The starting design was an antibody Fv modelled against a glyoxalase from Actinomycetes. Its heavy chain lay along a strand of the target and the loop that follows, while its light chain met a neighbouring, positively charged helix. None of the binders described here was made or assayed, so every structure and binding effect is a prediction.

Target sequence: MSDGITMLFVETHNWGKTAKFLQRVGFSLDFETDHNSGQLSNGDGAPVFVAEVPESQEPRMGVVVAVPDESVDAELDVVTPFEDTHYGTREMTVRDPDGRTWILRAPK

Starting design: VH: EVQLVESGGGLVQPGGSLRLSCAASGYTISSFSMNWVRQAPGKGLEWMGWINGALDIIIYADSVKGRFTFSLDTSKSTAYLQMNSLRAEDTAVYYCARIIVLSDKNYWGQGTLVTVSS VL: DIQMTQSPSSLSASVGDRVTITCKASQNIDDFLAWYQQKPGKAPKALIYSASSLQSGVPYRFSGSGSGTDFTLTISSLQPEDFATYYCQQLYDKPRTFGQGTKVEIK

Here is the predicted structure of the unmutated complex.
Amino acid sequence: MSDGITMLFVETHNWGKTAKFLQRVGFSLDFETDHNSGQLSNGDGAPVFVAEVPESQEPRMGVVVAVPDESVDAELDVVTPFEDTHYGTREMTVRDPDGRTWILRAPK
Amino acid sequence: EVQLVESGGGLVQPGGSLRLSCAASGYTISSFSMNWVRQAPGKGLEWMGWINGALDIIIYADSVKGRFTFSLDTSKSTAYLQMNSLRAEDTAVYYCARIIVLSDKNYWGQGTLVTVSS
Amino acid sequence: DIQMTQSPSSLSASVGDRVTITCKASQNIDDFLAWYQQKPGKAPKALIYSASSLQSGVPYRFSGSGSGTDFTLTISSLQPEDFATYYCQQLYDKPRTFGQGTKVEIK
Repeated sequence: MSDGITMLFVETHNWGKTAKFLQRVGFSLDFETDHNSGQLSNGDGAPVFVAEVPESQEPRMGVVVAVPDESVDAELDVVTPFEDTHYGTREMTVRDPDGRTWILRAPK
Repeated sequence: EVQLVESGGGLVQPGGSLRLSCAASGYTISSFSMNWVRQAPGKGLEWMGWINGALDIIIYADSVKGRFTFSLDTSKSTAYLQMNSLRAEDTAVYYCARIIVLSDKNYWGQGTLVTVSS
Repeated sequence: DIQMTQSPSSLSASVGDRVTITCKASQNIDDFLAWYQQKPGKAPKALIYSASSLQSGVPYRFSGSGSGTDFTLTISSLQPEDFATYYCQQLYDKPRTFGQGTKVEIK
């Protein structure tokens, strides 16, 4: 059972440029970290978390789904089991039938 | 409040090595990044590079690539600059700095002097 | 690499003067530009971020303007504590290059 989509994640090769794009679309900066990442929102919709990734990594975009705990369906196609993130969450990465990545976030 | 304190500067012979430390306080220790900037006597500021401990990304300016190494010890909230094969033109005050792109949270240490001389 | 060129390299001014310092980028850097003040023997102090946004605690006599390639730092009425060297820095891409500096001296 899930608590629904809680945010979008956006990977980028350039934090500043991507954050500026979102501001021009109508988002406001909620916070900026010292390692080229941050969160933007418009108050009513799901927030967008933006994180810089290495040039060697293709940047992705996807959804974060809130789950009540780390007990998830064994039939899920797990890319990465639940682990601590550098921004203070417990997250699992799974693959959908078309190969897209989804993040499941549990309470810490 | 964030504070940055550099240490480890001093006099060193050409070809020698030296390790600088940058102790940070006021940080949450789960992630950590740092810029290094140097300033030769009477000269301008030179960005030397940046280390992002959250993503294991290190970027060096061309002038120091291959001779200098950045590292972090997040348990001590400390960044390190290892300098090898030092040359006279490496004589400078070395700063660590928290430089972010879109916000007013830029902090600099007071610097540590490295003198490379025979 | 993006080159940042400041003008002038130095200037002499009197207390109360309006001072203008320019910074030119070798390519479009949008508004990803910071301005710093540095006094002898001290670390740089951030004045402006995002080309025109004033850092907290910086007096209102400092202002920044510009986007693209041409940027200006203005001190509307120079004070005795403003005699220093000023640097611009682009944050558009890495390496995060600085201008060569502008020294502001008392006339």

Residues are numbered sequentially along each chain, without an antibody numbering scheme. The backbone of heavy-chain V101, L102 and S103, in CDR-H3, hydrogen-bonded to target E32, and the valine and leucine rested against target W15. The other heavy-chain loops and R98 gathered around the target's D34–N36 loop. Light-chain D30, D31 and D93 formed salt bridges with R24, K20 and K17 of the target helix, respectively, and light-chain K94 paired with target E52. This design was the first baseline. Each variant was built on the current baseline and replaced it only by ranking higher.

The first variant, heavy-chain F32R and S33H in CDR-H1, was predicted to bind more weakly. Histidine kept the serine's hydrogen bond to the backbone of target D34 and added packing there, while arginine, like phenylalanine, only grazed the target. CDR-H2 gained contacts too, so the contacts do not explain the decline.

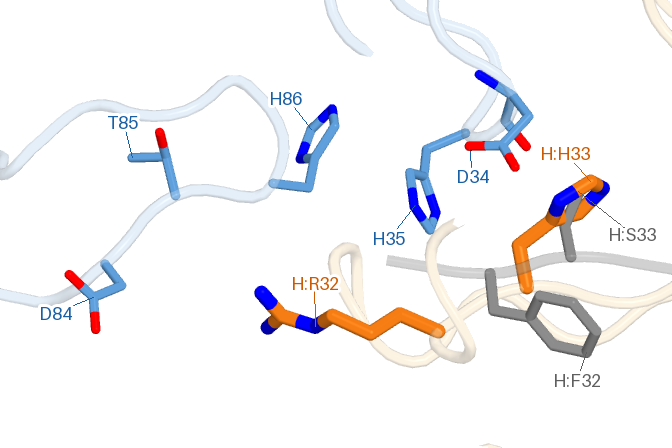
Heavy-chain S33H and F32R near target D34, H35 and H86, with old side chains gray, new ones orange and target residues blue. These views use one predicted model apiece and draw its polar contacts as dashes; the text follows the consensus of the predictions, so the two can differ.

Heavy-chain S30T with S33K ranked far lower. S30 had only brushed target H86, but S33 had sat directly against target D34 and H35. The variant could not be placed reliably on the target, so crowding by the long lysine is only a plausible explanation.

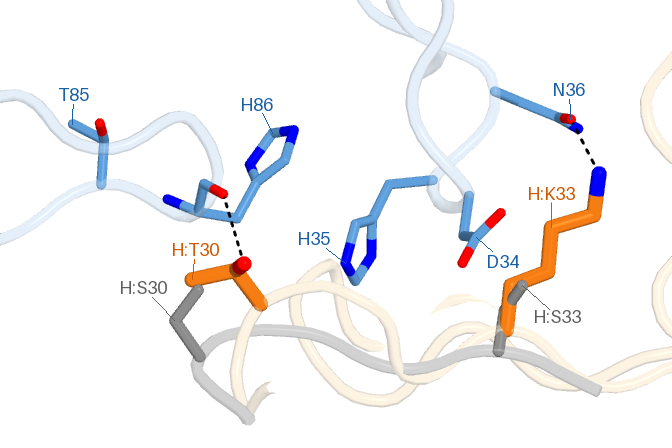
Heavy-chain S33K and S30T with target D34, H35, N36 and H86.

Heavy-chain A54P and I100L were predicted to bind more tightly and entered the baseline. In CDR-H3, leucine retained isoleucine's packing on target E32 and D34 and also reached T33, suggesting a better fit along this stretch. Proline kept alanine's contact with target H86, though not H35, and may have stiffened CDR-H2. Either substitution could have supplied the gain.

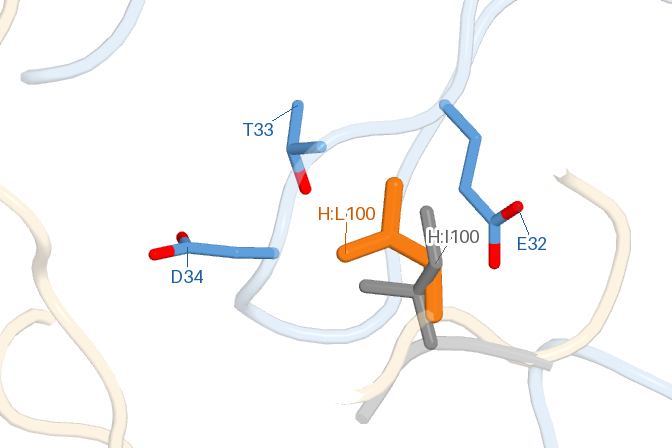
Heavy-chain I100L beside target E32, T33 and D34.

Combining heavy-chain W50E with light-chain D31P gave a lower rank. Tryptophan had covered target H35 and N36, whereas glutamate hydrogen-bonded to N36 but brought a negative charge close to target E52. Proline gave up the salt bridge to target K20, and heavy-chain L102 slipped off target W15. Lost packing and poorer charge matching probably both mattered.

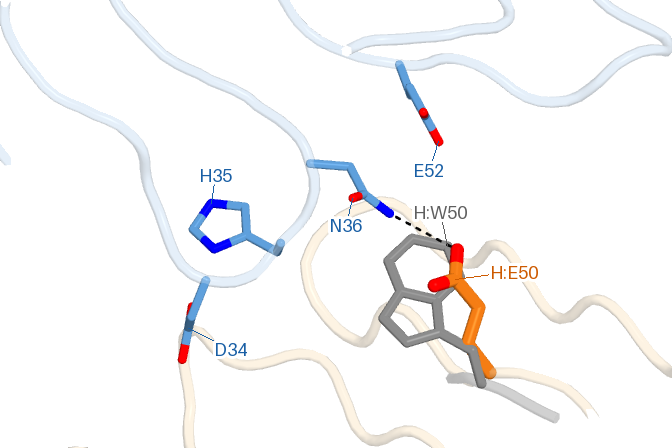
Heavy-chain W50E with target D34, H35, N36 and E52.

Heavy-chain L55H and L102N were predicted to bind much more weakly. L55 had come to rest on target E52 in the baseline, but histidine found no stable contact, and heavy-chain P54 left target H86. Asparagine preserved the backbone hydrogen bond to target E32 yet lost W15, likely because a short polar group is a poor partner for an aromatic ring.

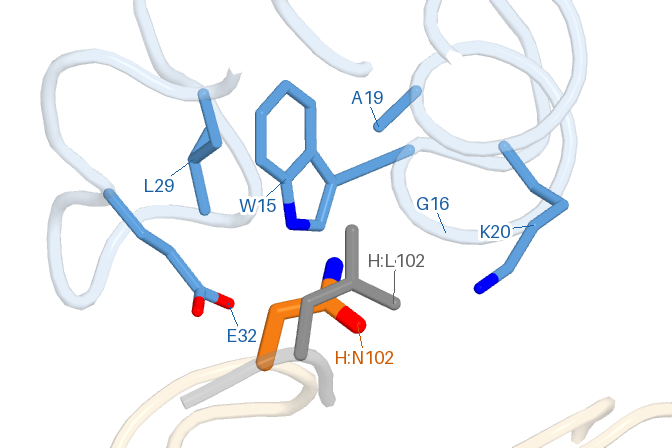
Heavy-chain L102N among target W15, A19, L29 and E32.

With heavy-chain N52H and light-chain D31K, the design ranked far lower and had no dependable modelled position. N52 had packed on target H35 and hydrogen-bonded to its backbone, a fit that a larger ring might disturb. Lysine reversed the charge that had paired with target K20, making repulsion another possible cause.

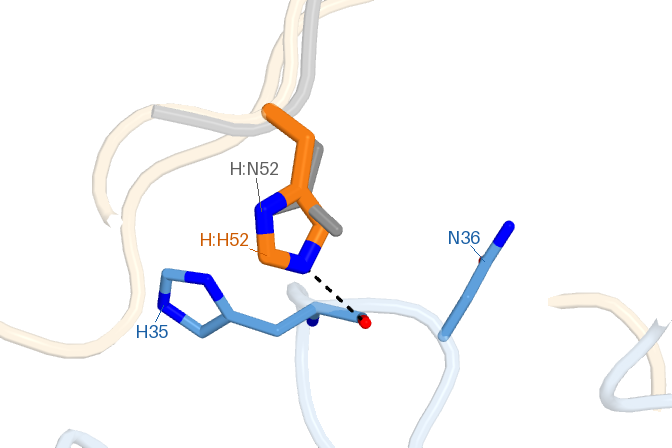
Heavy-chain N52H beside target H35 and N36.

Heavy-chain L55S and light-chain Y92W ranked higher, and both were carried forward. Serine exchanged leucine's packing on target E52 for a hydrogen bond to its backbone, a job suited to a small hydroxyl side chain. In CDR-L3, tryptophan kept tyrosine's backbone hydrogen bond to target N14 and its packing on K17. The new bond was the visible difference, though the larger ring may also have helped.

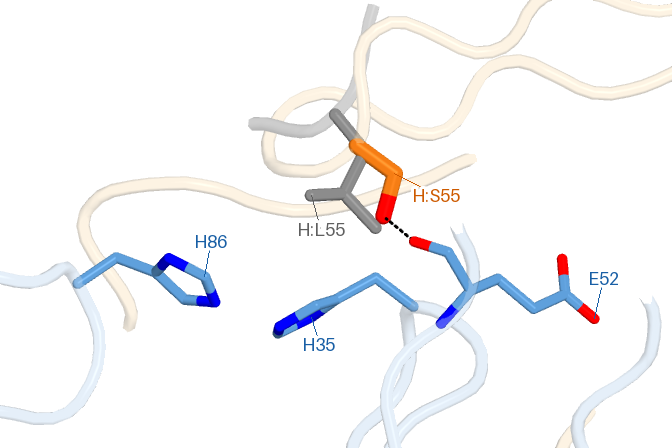
Heavy-chain L55S near target H35, E52 and H86.

Predicted binding was much weaker for heavy-chain S55E with L102V. Glutamate lost the hydrogen bond to target E52, perhaps repelled by that acidic residue. Heavy-chain S33, P54 and I57 also lost packing on target H35, H86 and E52, respectively. Valine held target W15 and E32 and added L29, so the visible damage lay mainly around CDR-H2, although valine was not tested alone.

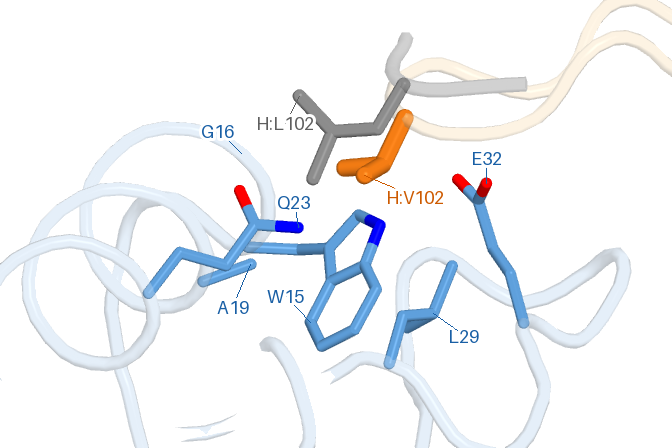
Heavy-chain L102V with target W15, L29 and E32.

Heavy-chain S33E and S55Y ranked lower. Glutamate stayed on target H35 but lost the hydrogen bond to the backbone of D34, itself an acidic residue. Tyrosine traded serine's bond to target E52 for one to S37 and spread across H35, A51, E52 and H86. Heavy-chain W50 meanwhile lost target H35, suggesting that the added bulk displaced existing packing.

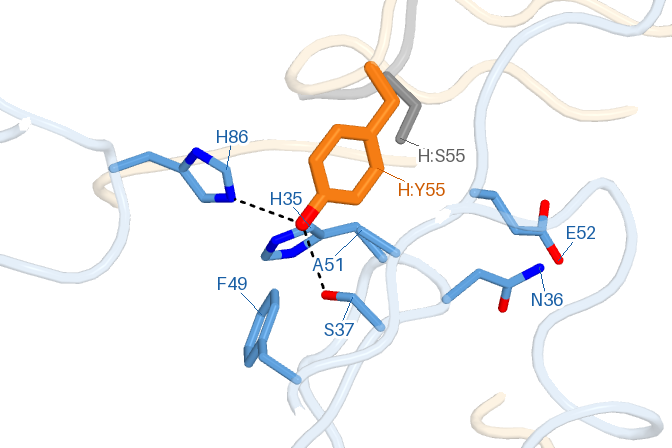
Heavy-chain S55Y among target H35, S37, A51, E52 and H86.

Heavy-chain R98V with light-chain D31E ranked about level with the baseline and was not kept. Valine gave up arginine's salt bridge to target D34, while glutamate maintained aspartate's bridge to target K20. The D34 bridge may therefore have contributed little, unless the longer acid compensated for its loss.

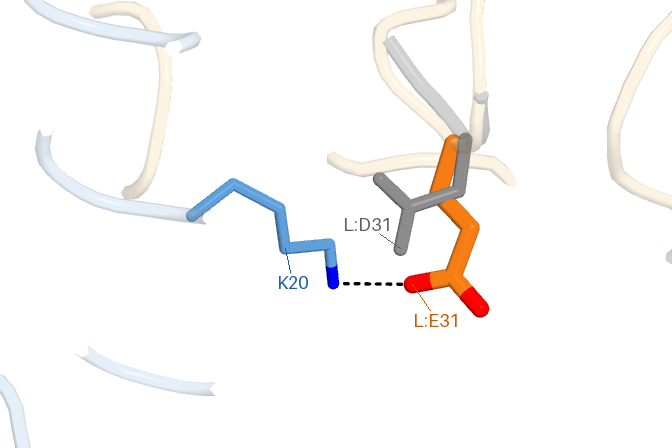
Light-chain D31E beside target K20.

Heavy-chain Y27E and light-chain F32A also left predicted binding about unchanged. Y27 had only marginal contact with target D34 by this stage, and glutamate made no lasting contact. Alanine lost phenylalanine's packing on target G16 and K20, but light-chain D30 moved against K20. The aromatic ring thus seemed dispensable, perhaps because its neighbour partly filled in.

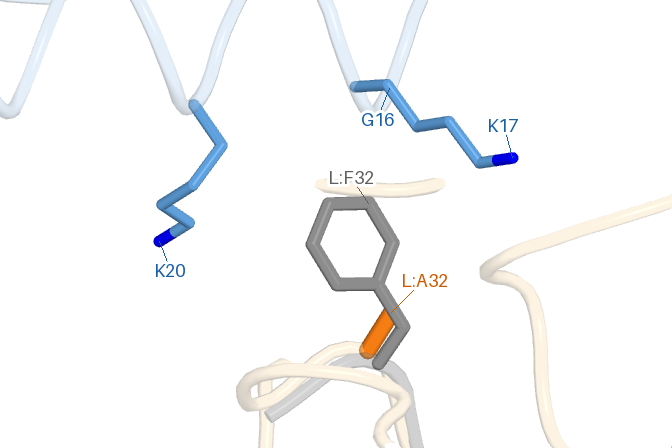
Light-chain F32A facing target G16, K17 and K20.

The variant carrying heavy-chain L100A and light-chain D93P ranked far lower. Alanine still reached target E32 but fell short of T33 and D34. Proline lost both the hydrogen bond to target N14 and the salt bridge to K17, and new packing by light-chain F32 on K17 did not make up the difference. Both chains gave up contacts, so the cost could not be assigned to one.

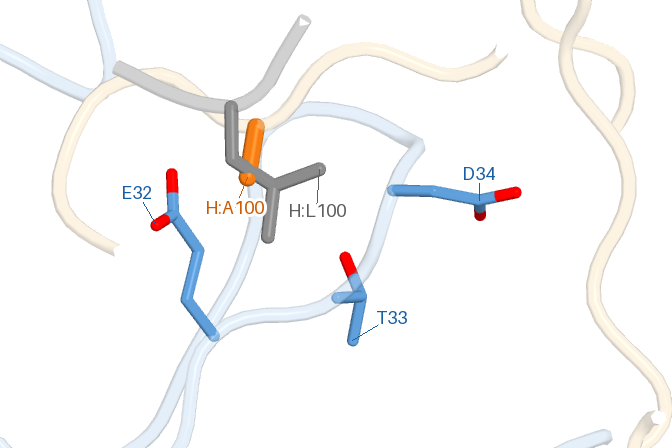
Heavy-chain L100A beside target E32, T33 and D34.

Heavy-chain L102P with light-chain D31V was predicted to bind much more weakly, and its placement on the target was uncertain. Leucine had supplied packing on target W15 and a backbone hydrogen bond to E32. Proline lacks a backbone NH and restricts loop shape, so it may have disrupted that arrangement. Valine, being uncharged, could not replace the salt bridge to target K20.

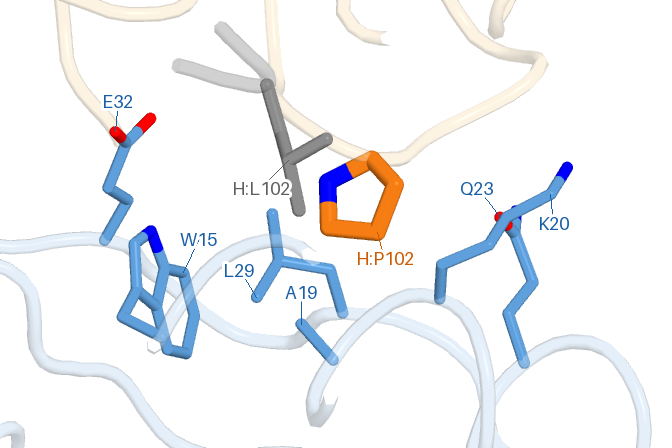
Heavy-chain L102P with target W15, L29 and E32.

Heavy-chain S33G and L102Q ranked lower. Glycine lost the hydrogen bond to target D34 and the packing on H35. Glutamine kept the backbone bond to target E32, touched L29 and hydrogen-bonded to Q23, but left W15. As with asparagine, a polar side chain seemed a poor exchange for hydrophobic contact with that ring, though glycine may have shared the blame.

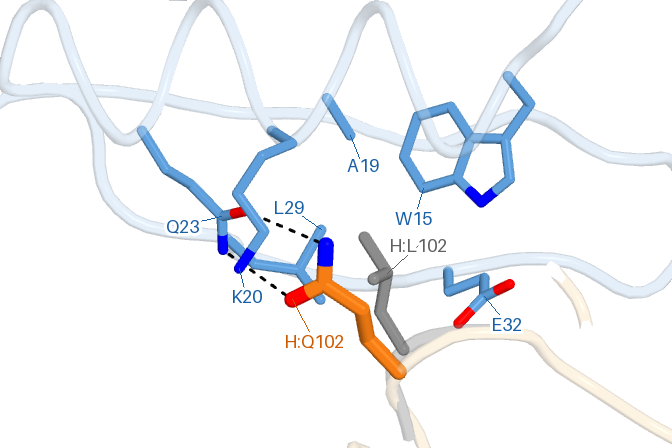
Heavy-chain L102Q among target W15, Q23, L29 and E32.

Weaker binding was predicted for heavy-chain S103P with light-chain K94D. Serine had hydrogen-bonded to target E32 through both backbone and side chain, whereas proline, with neither donor, merely lay against it. Aspartate lost lysine's salt bridge to target E52. Each substitution removed a partner for a target glutamate, which probably outweighed new packing by heavy-chain S33 on target D34.

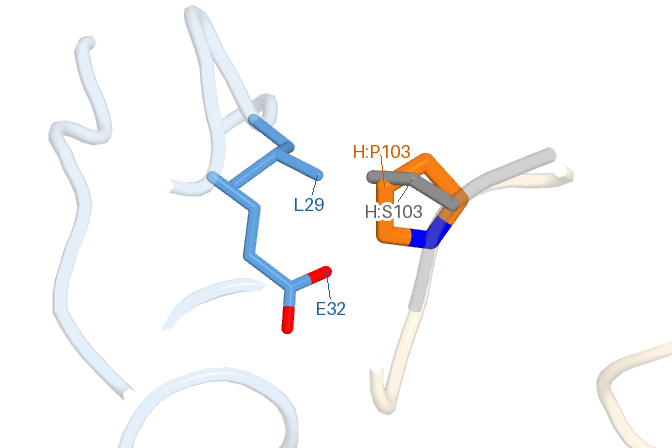
Heavy-chain S103P near target L29 and E32.

Light-chain F32L and R96Y were predicted to bind more tightly and joined the baseline. Leucine covered target G16 and K20 as phenylalanine had, and tyrosine took over arginine's hydrogen bond to target N36. Light-chain D30 and D93 gained packing on target K20 and K17, respectively. The light chain may have settled closer to the helix, but the two contributions could not be separated.

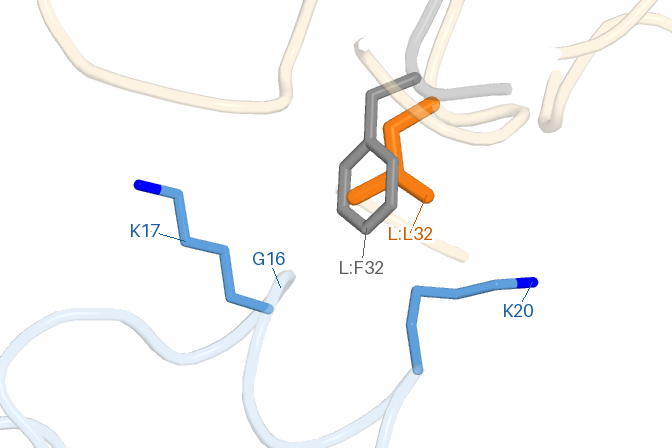
Light-chain F32L against target G16, K17 and K20.

Heavy-chain S33A and V101I ranked about the same as the baseline, which stayed in place. Isoleucine reproduced valine's packing on target W15 and its backbone bond to E32. Alanine kept target H35 but lost the hydrogen bond to D34. Since histidine had kept that bond in a lower-ranking variant, a compact fit against H35 may have mattered more than the hydroxyl.

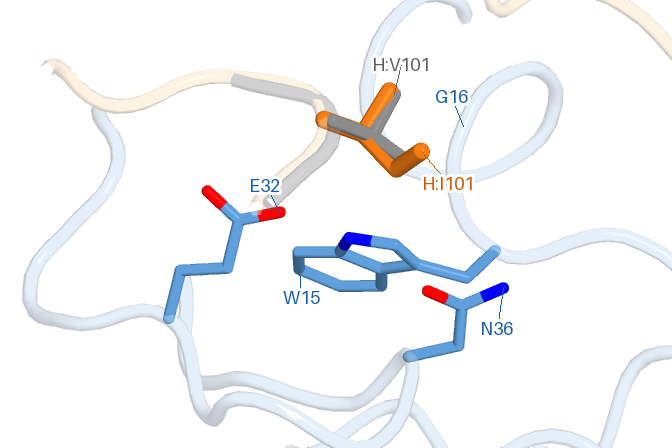
Heavy-chain V101I with target W15, G16, E32 and N36.

Heavy-chain V101G with light-chain L32R ranked far lower. Glycine retained the backbone bond to target E32 but had no side chain to cover W15. Arginine replaced leucine's packing on the helix with a positive charge near target K20. Light-chain D30 gained a salt bridge to K20, apparently too little to offset the lost packing and likely repulsion.

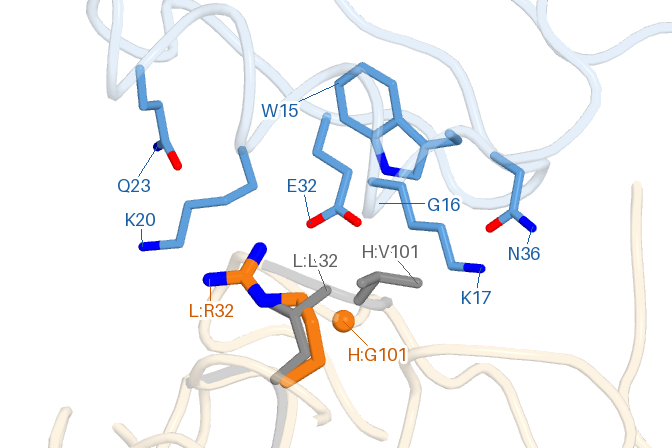
Light-chain L32R and heavy-chain V101G with target W15, G16, K20 and E32.

The best design overall carried heavy-chain A54P, L55S and I100L and light-chain F32L, Y92W and R96Y. It ranked far higher than the start, with a confidently predicted interface.

Final design: VH: EVQLVESGGGLVQPGGSLRLSCAASGYTISSFSMNWVRQAPGKGLEWMGWINGPSDIIIYADSVKGRFTFSLDTSKSTAYLQMNSLRAEDTAVYYCARILVLSDKNYWGQGTLVTVSS VL: DIQMTQSPSSLSASVGDRVTITCKASQNIDDLLAWYQQKPGKAPKALIYSASSLQSGVPYRFSGSGSGTDFTLTISSLQPEDFATYYCQQLWDKPYTFGQGTKVEIK

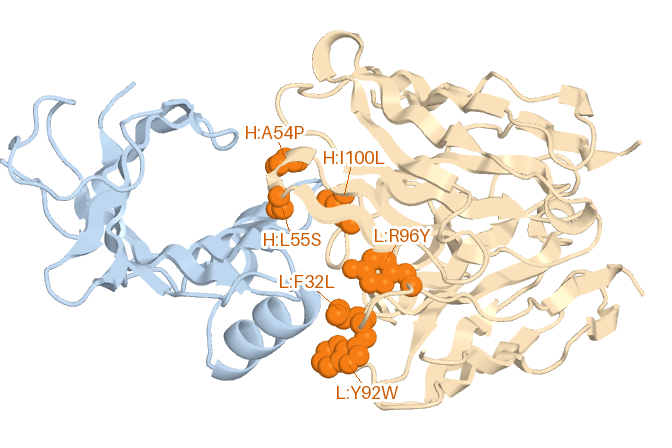
The final complex, with the target pale blue, the binder pale orange and side chains that differ from the start as orange spheres.

Because substitutions came in pairs, the preferences at single positions remain inferences. At the centre of the site, the predictions favored a CDR-H3 that hydrogen-bonded to target E32 and covered W15. That meant leucine at heavy-chain 100, valine or isoleucine at 101, leucine at 102 and serine at 103. Around target H35, N36 and E52, they favored serine or alanine at heavy-chain 33, tryptophan at 50, asparagine at 52, proline at 54 and serine at 55.

Along the target helix, the predictions favored acids at light-chain 31 and 93 to meet K20 and K17, with the unvaried light-chain D30 facing R24. Leucine at light-chain 32, tryptophan at 92, lysine at 94 and tyrosine at 96 completed the preferred surface, while heavy-chain Y27 and R98 appeared replaceable. The changes to avoid, by these predictions, were positive charge near target K20, negative charge near target E52, bulk at heavy-chain 33, proline at heavy-chain 102 or 103, and any substitution that left target W15 without its hydrophobic partners.